Mutating a minibinder against 8-oxo-dGTP diphosphatase

The target is 8-oxo-dGTP diphosphatase from a candidate division Zixibacteria bacterium.

Target sequence: MKVVAAAILINDGKIFIAKRKLFAEGPEKWEFPNGKMQLGETPEQCLQRAMQEEFRMNIHIGDLYGESSYEYGQGSIKLMAFRVNWEGGDIISSSHDDFKWVDIADLRSFYFAPADMPIVEKLIKEGNGN

Starting binder: SPLSPSERLYLIYNYLIRVLYPRYRRAKRAAAAASSSSSSAARRGEEAARQYAQEIGAAEELYEELEEEEEEEEEQ

All structures and binding outcomes here are predictions from modeled complexes, not measurements.

1. Q: In the binder's first helix, Tyr24 rests on target Pro27 and Arg26 has no steady partner. If we mutate tyrosine 24 to phenylalanine and arginine 26 to glutamate, does predicted binding stay the same? A: Yes, roughly. Phe24 still meets Pro27 and Glu26 stays unengaged, so the tyrosine hydroxyl seems dispensable. The starting design remains the parent sequence, which changes only when a variant beats it.

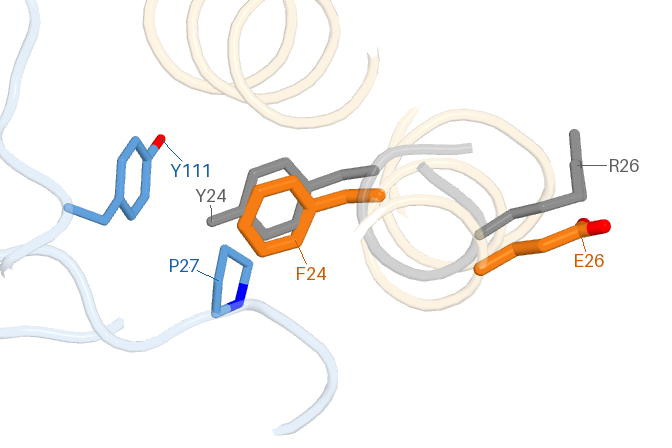
Tyrosine 24 to phenylalanine and arginine 26 to glutamate, with target Pro27 and Tyr111 (old side chains gray, new orange, target blue). Each close-up shows one of several predicted models, with close polar atoms joined by dashes; some don't hold up in repeat predictions, and the text doesn't count them.

2. Q: Binder Tyr21 covers target Phe23, Glu25, Gly26 and Pro27, Tyr24 touches Pro27, and second-helix Glu61 contacts target Lys2, Tyr72 and Ile77. True or false: tyrosine 21 to lysine, tyrosine 24 to proline and glutamate 61 to aspartate favor binding. A: False; predicted binding is far worse, with no reliable placement. Losing two rings and putting proline in a helix could both hurt.

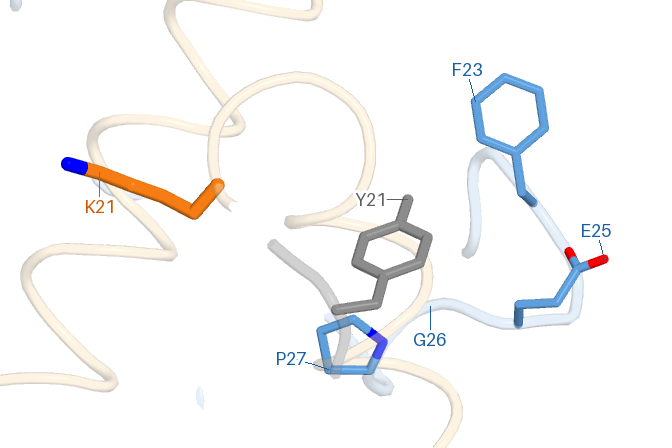
Tyrosine 21 to lysine, overlaid on the parent's pose, with target Phe23, Glu25, Gly26 and Pro27.

3. Q: Binder Arg8 hydrogen-bonds to target Gln74, while Ala53 touches target Tyr111 and bonds to it through the backbone. Do arginine 8 to tyrosine and alanine 53 to tyrosine undermine binding? A: Yes, severely in the prediction. The complex becomes too uncertain to blame either tyrosine.

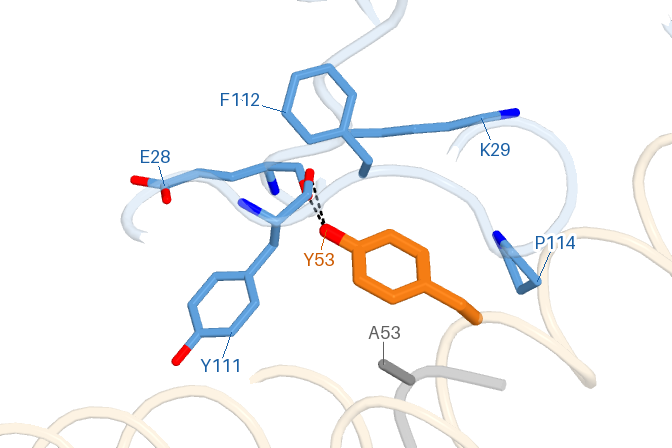
Alanine 53 to tyrosine, with target Lys29, Tyr111 and Phe112.

4. Q: Binder Tyr13 touches target Phe23, Ile17 touches Glu25, and Ala58 lies against Tyr72 with a backbone bond to Tyr70. Is a variant with tyrosine 13 to lysine, isoleucine 17 to leucine and alanine 58 to aspartate worse? A: No, it is predicted to be equivalent. All three keep their partners, Asp58 hydrogen-bonds to Tyr70, and binder Leu62 gains target Tyr72. Lysine's hydrocarbon stem may substitute for the ring.

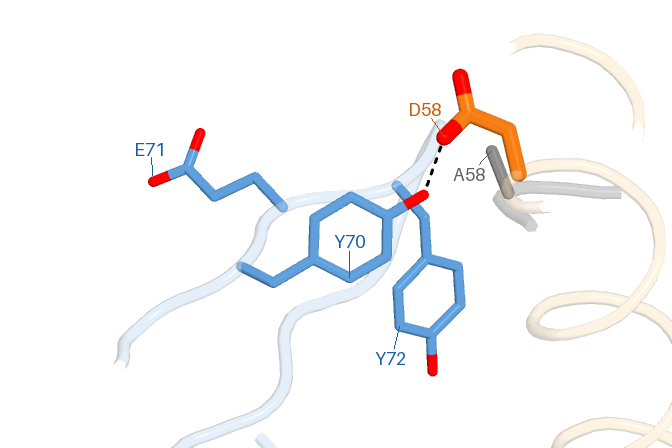
Alanine 58 to aspartate, with target Tyr70 and Tyr72.

5. Q: Binder Ile56 grazes target Pro27 and Tyr111, and Glu68 forms a salt bridge with target Lys36. With isoleucine 56 to valine and glutamate 68 to aspartate, does binding hold steady? A: No, it is predicted to fall sharply, and the binder finds no clear position. Both side chains shorten, so lost reach is a possible cause.

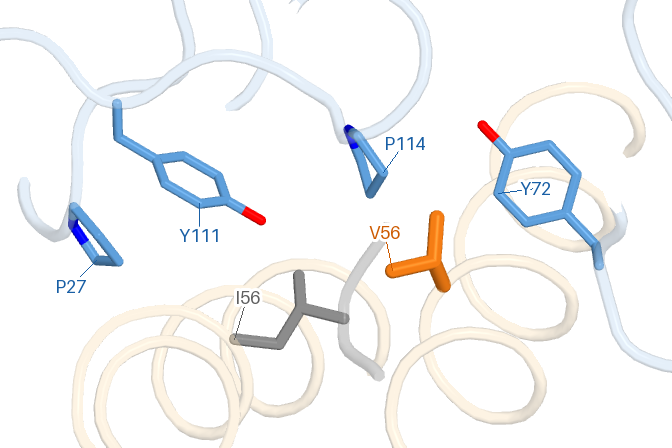
Isoleucine 56 to valine, with target Pro27 and Tyr111.

6. Q: Binder Arg8 bonds to target Gln74, Glu61 pairs with Lys2 beside Tyr72 and Ile77, and Glu65 bonds to Tyr72. True or false: arginine 8 to histidine, glutamate 61 to leucine and glutamate 65 to tryptophan favor binding. A: False; the prediction is much worse, without a dependable arrangement. Removing both acids near Lys2 may contribute.

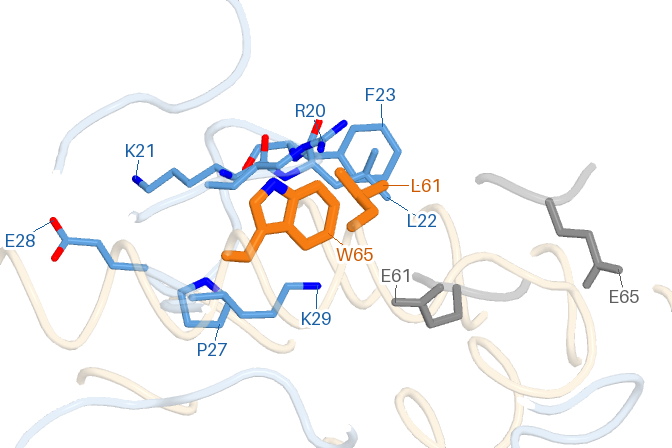
Glutamate 61 to leucine and glutamate 65 to tryptophan, overlaid on the parent's pose, with target Arg20, Leu22, Phe23 and Lys29.

7. Q: Do arginine 8 to glutamine and tyrosine 13 to glutamate, at the contacts with target Gln74 and Phe23, undermine the parent sequence? A: No, predicted binding keeps pace. Glu13 still touches Phe23, while Gln8 has no lasting partner, suggesting that the Gln74 bond is expendable.

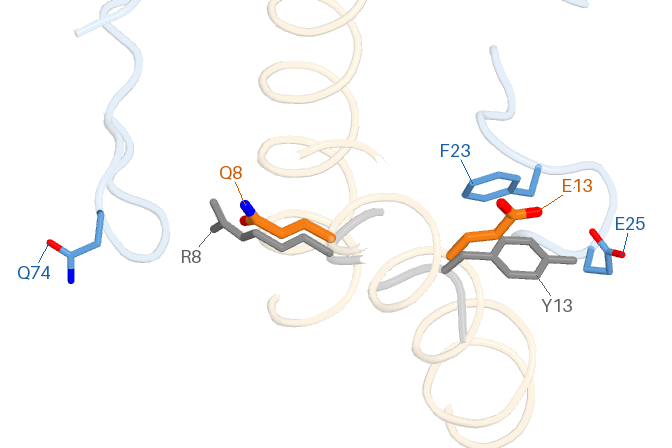
Tyrosine 13 to glutamate and arginine 8 to glutamine, with target Phe23 and Gln74.

8. Q: Binder Ile17 sits against target Glu25, and Leu62 against target Gln74. Is the variant with isoleucine 17 to tyrosine and leucine 62 to isoleucine worse? A: Yes, it is predicted to be far worse and cannot be placed reliably. Isoleucine's branching near the backbone may suit the second helix poorly, but neither mutation is isolated.

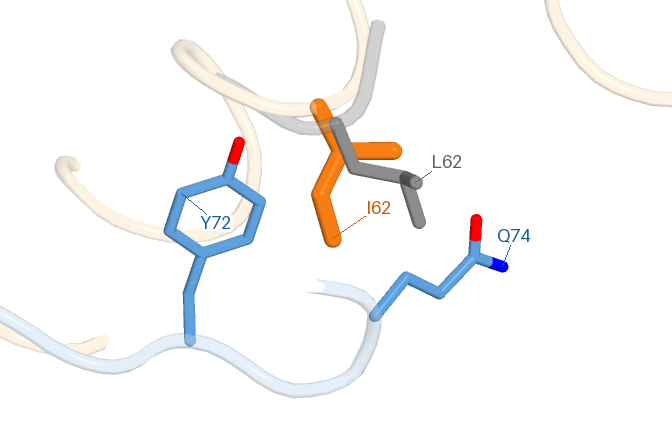
Leucine 62 to isoleucine, with target Tyr72 and Gln74.

9. Q: Binder Tyr13 touches target Phe23, and Glu60 lies on target Leu22 while pairing with Lys29. Would tyrosine 13 to isoleucine and glutamate 60 to aspartate leave binding unchanged? A: No, predicted binding drops steeply and the docking is uncertain. Position 13 has tolerated other residues, so suspicion falls on aspartate being too short to serve both partners.

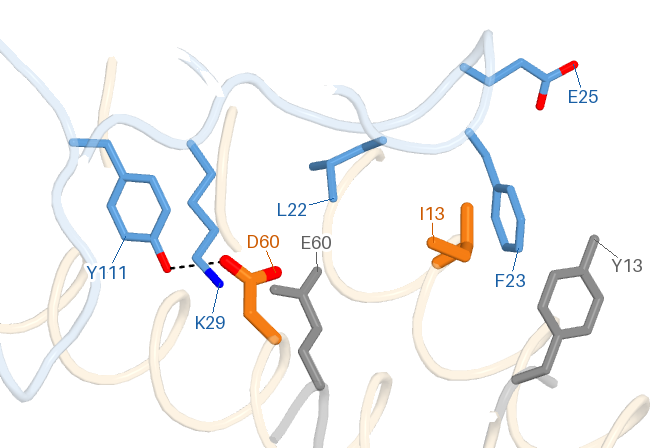
Glutamate 60 to aspartate and tyrosine 13 to isoleucine, with target Leu22, Phe23 and Lys29.

10. Q: Binder Gly57 skims target Tyr70, Tyr111 and Pro114, Ala58 contacts Tyr70 and Tyr72, and Glu65 bonds to Tyr72. True or false: glycine 57 to asparagine, alanine 58 to aspartate and glutamate 65 to aspartate favor binding. A: True, the prediction improves, and this becomes the parent sequence. Asn57 hydrogen-bonds to target Lys29 and touches Pro114. Asp58 bonds to Tyr70 and meets both rings, while Asp65 keeps the Tyr72 bond and adds a salt bridge to Lys2. Short polar groups seem to suit these target strands, though the three share the credit.

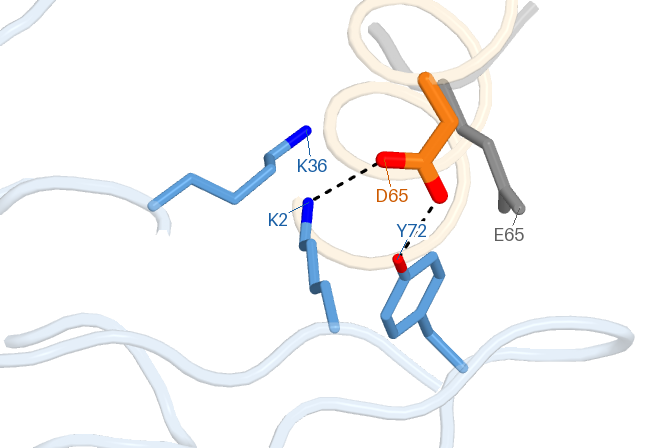
Glutamate 65 to aspartate, with target Lys2, Lys36 and Tyr72.

11. Q: Binder Tyr13 and Tyr21 lie on the target's Phe23 loop, and Glu60 contacts target Leu22 and Lys29. Do tyrosine 13 to serine, tyrosine 21 to threonine and glutamate 60 to tryptophan undermine binding? A: Yes, heavily in the model. Ser13 disengages, Thr21 loses Gly26 and Pro27, and Trp60 touches Leu22 and Phe23 but cannot form the Lys29 salt bridge. New contacts elsewhere apparently fail to compensate.

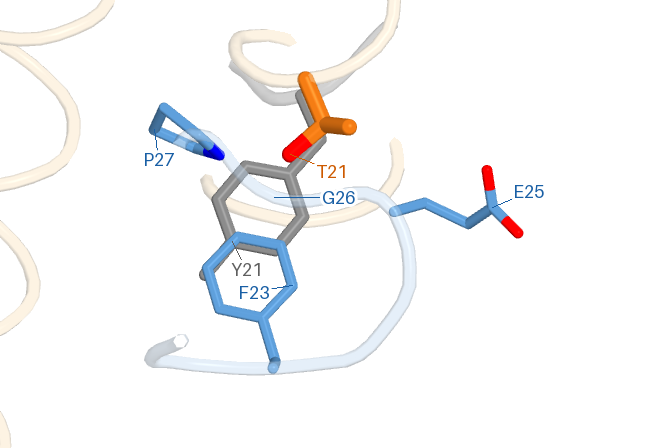
Tyrosine 21 to threonine, with target Phe23, Glu25, Gly26 and Pro27.

12. Q: Binder Asn14 has no steady partner, and Ala53 contacts target Tyr111. Is the variant with asparagine 14 to serine and alanine 53 to phenylalanine worse? A: Yes, far worse by prediction, with no trustworthy complex and so no contacts to explain why.

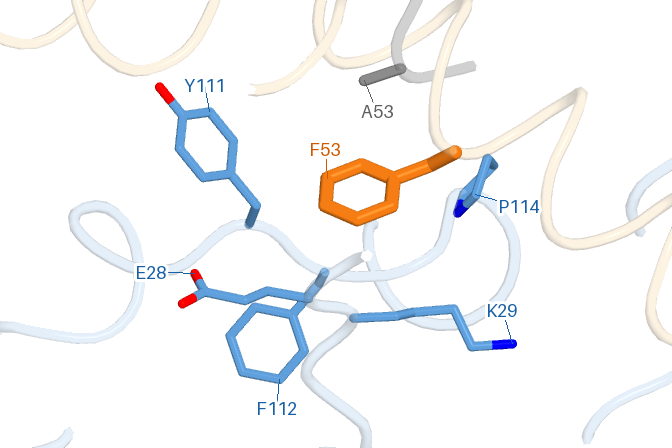
Alanine 53 to phenylalanine, with target Glu28, Lys29, Tyr111 and Phe112.

13. Q: Binder Ile17 touches target Glu25, and Leu62 now only brushes target Tyr72. With isoleucine 17 to tyrosine and leucine 62 to serine, does binding stay the same? A: Yes, the prediction is similar, as are the contacts. Tyr17 can be accommodated, which hints at Ile62 as the trouble in variant 8, although the parent differed.

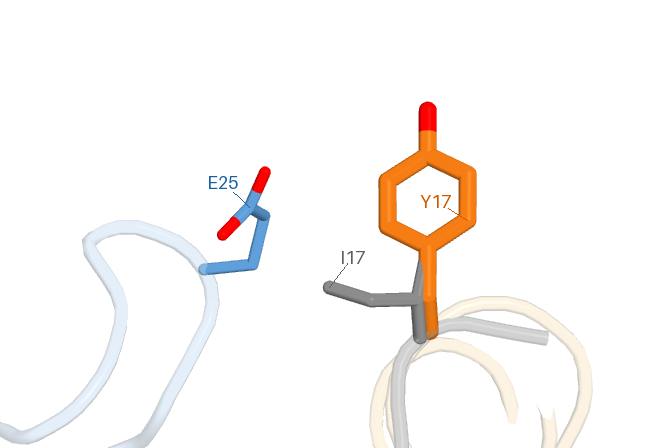
Isoleucine 17 to tyrosine, with target Glu25.

14. Q: Binder Tyr24 rests on target Pro27, and Glu64 on target Leu22. True or false: tyrosine 24 to proline and glutamate 64 to lysine favor binding. A: False; predicted binding is much poorer and the placement unresolved. Proline may distort the first helix, and lysine may repel target Arg20, which paired with Glu64 in the starting design.

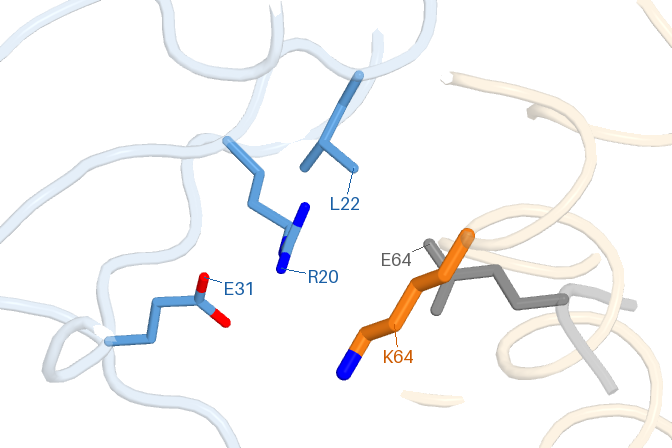
Glutamate 64 to lysine, with target Arg20, Leu22 and Glu31.

15. Q: Binder Ala53 contacts target Tyr111, and Glu61 pairs with target Lys2 while touching Tyr72 and Ile77. Do alanine 53 to phenylalanine and glutamate 61 to methionine undermine the parent sequence? A: No, they are predicted to build on it, and both carry forward. Phe53 nestles among target Pro27, Lys29, Tyr111 and Phe112, and binder Tyr24, Glu46 and Ala49 gain contacts with Tyr111. Met61 gives up the salt bridge but keeps Tyr72 and Ile77. Added nonpolar packing probably helps, yet Phe53 fared badly in variant 12, so its value seems to depend on accompanying mutations.

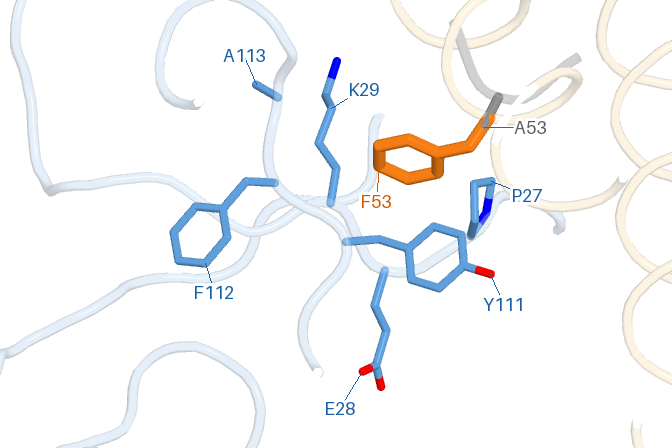
Alanine 53 to phenylalanine, with target Pro27, Lys29, Tyr111 and Phe112.

16. Q: Binder Gln54 bonds to target Tyr70, and Asp65 engages target Lys2 and Tyr72. Is the variant with glutamine 54 to phenylalanine and aspartate 65 to isoleucine worse? A: Yes, it is predicted to be worse. Phe54 touches target Pro114 and Ile65 touches Tyr72, but packing apparently cannot replace the lost hydrogen bonds and salt bridge.

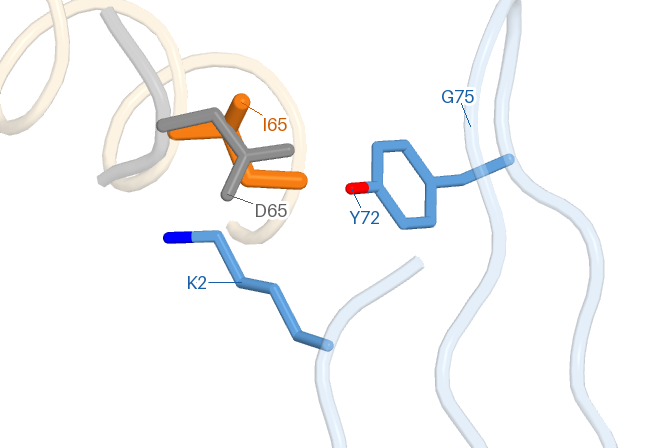
Aspartate 65 to isoleucine, with target Lys2, Tyr72 and Gly75.

17. Q: Binder Ile17 touches target Glu25, while Asn14 and Glu55 lack steady partners. Would asparagine 14 to serine, isoleucine 17 to lysine and glutamate 55 to glutamine leave binding unchanged? A: Yes, about the same in the model. Lys17 only grazes Glu25, binder Tyr13 gains a bond to it, and Ser14 and Gln55 stay free. Ser14 is tolerated beside Phe53 here, leaving variant 12 unexplained.

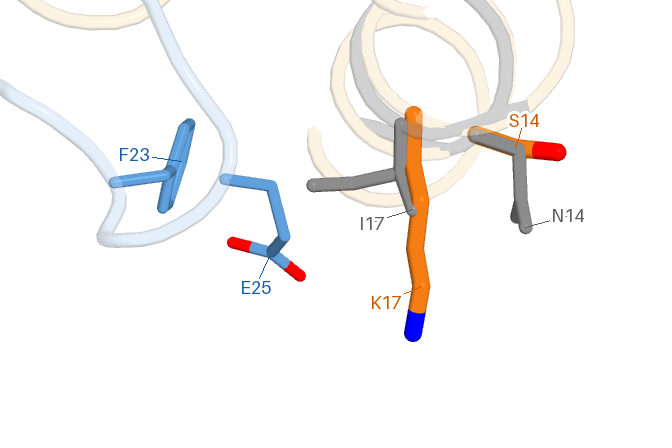
Isoleucine 17 to lysine and asparagine 14 to serine, with target Phe23 and Glu25.

18. Q: Binder Arg50 bonds to the backbone of target Arg108 and touches Tyr111, Gln54 bonds to Tyr70, and Ile56 touches Pro27. True or false: arginine 50 to phenylalanine, glutamine 54 to tyrosine and isoleucine 56 to methionine favor binding. A: False; predicted binding weakens. Phe50 disengages, Tyr54 trades Tyr70 for Pro114, and Met56 keeps Pro27. The lost hydrogen bonds are the likely cost.

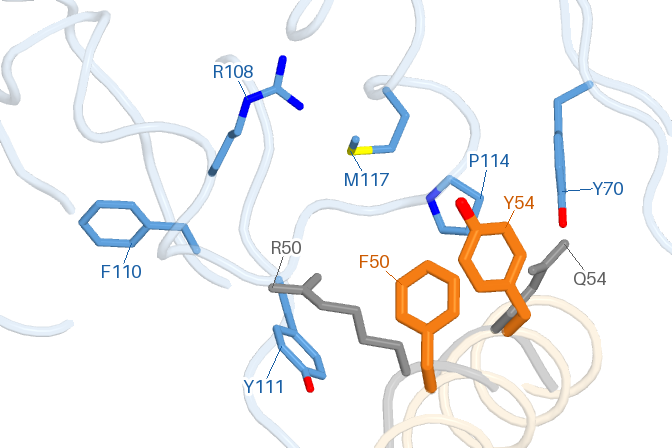
Glutamine 54 to tyrosine and arginine 50 to phenylalanine, with target Tyr70, Arg108, Tyr111 and Pro114.

The best design is variant 15, predicted to bind far better than the start, with a confidently modeled interface. It carries Phe53, Asn57, Asp58, Met61 and Asp65.

Final binder: SPLSPSERLYLIYNYLIRVLYPRYRRAKRAAAAASSSSSSAARRGEEAARQYFQEINDAEMLYEDLEEEEEEEEEQ

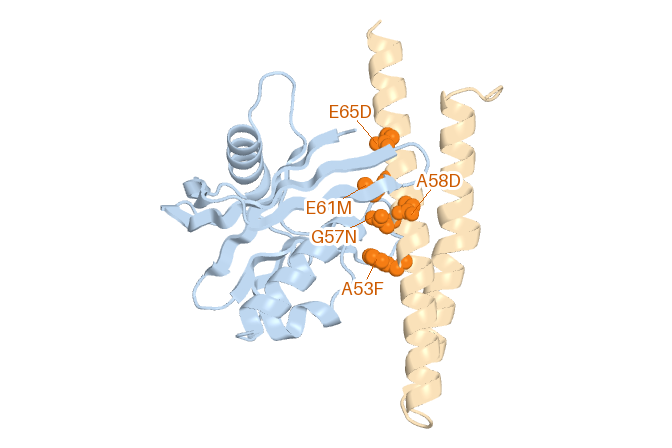
The final complex, with the target pale blue, the binder pale orange and mutated side chains as orange spheres.

The predictions favor aromatic cover for the target's loops: binder Tyr21 and a ring at 24 over the Phe23 to Pro27 stretch, and Phe53 beside Tyr111, accompanied by Met61 on Tyr72 and Ile77. They also favor polar partners along the second helix: binder Arg50 for the target's Arg108 backbone, Gln54 and Asp58 for Tyr70, Asn57 and Glu60 for Lys29, Asp65 for Lys2 and Tyr72, and Glu68 for Lys36. Binder positions 13 and 17 accept several chemistries.

They disfavor proline at 24, aromatics at 54, and losing Tyr21 or the acids at 60, 64 and 65, or shortening Glu68. Every variant combined mutations, so these single-position lessons remain inferences.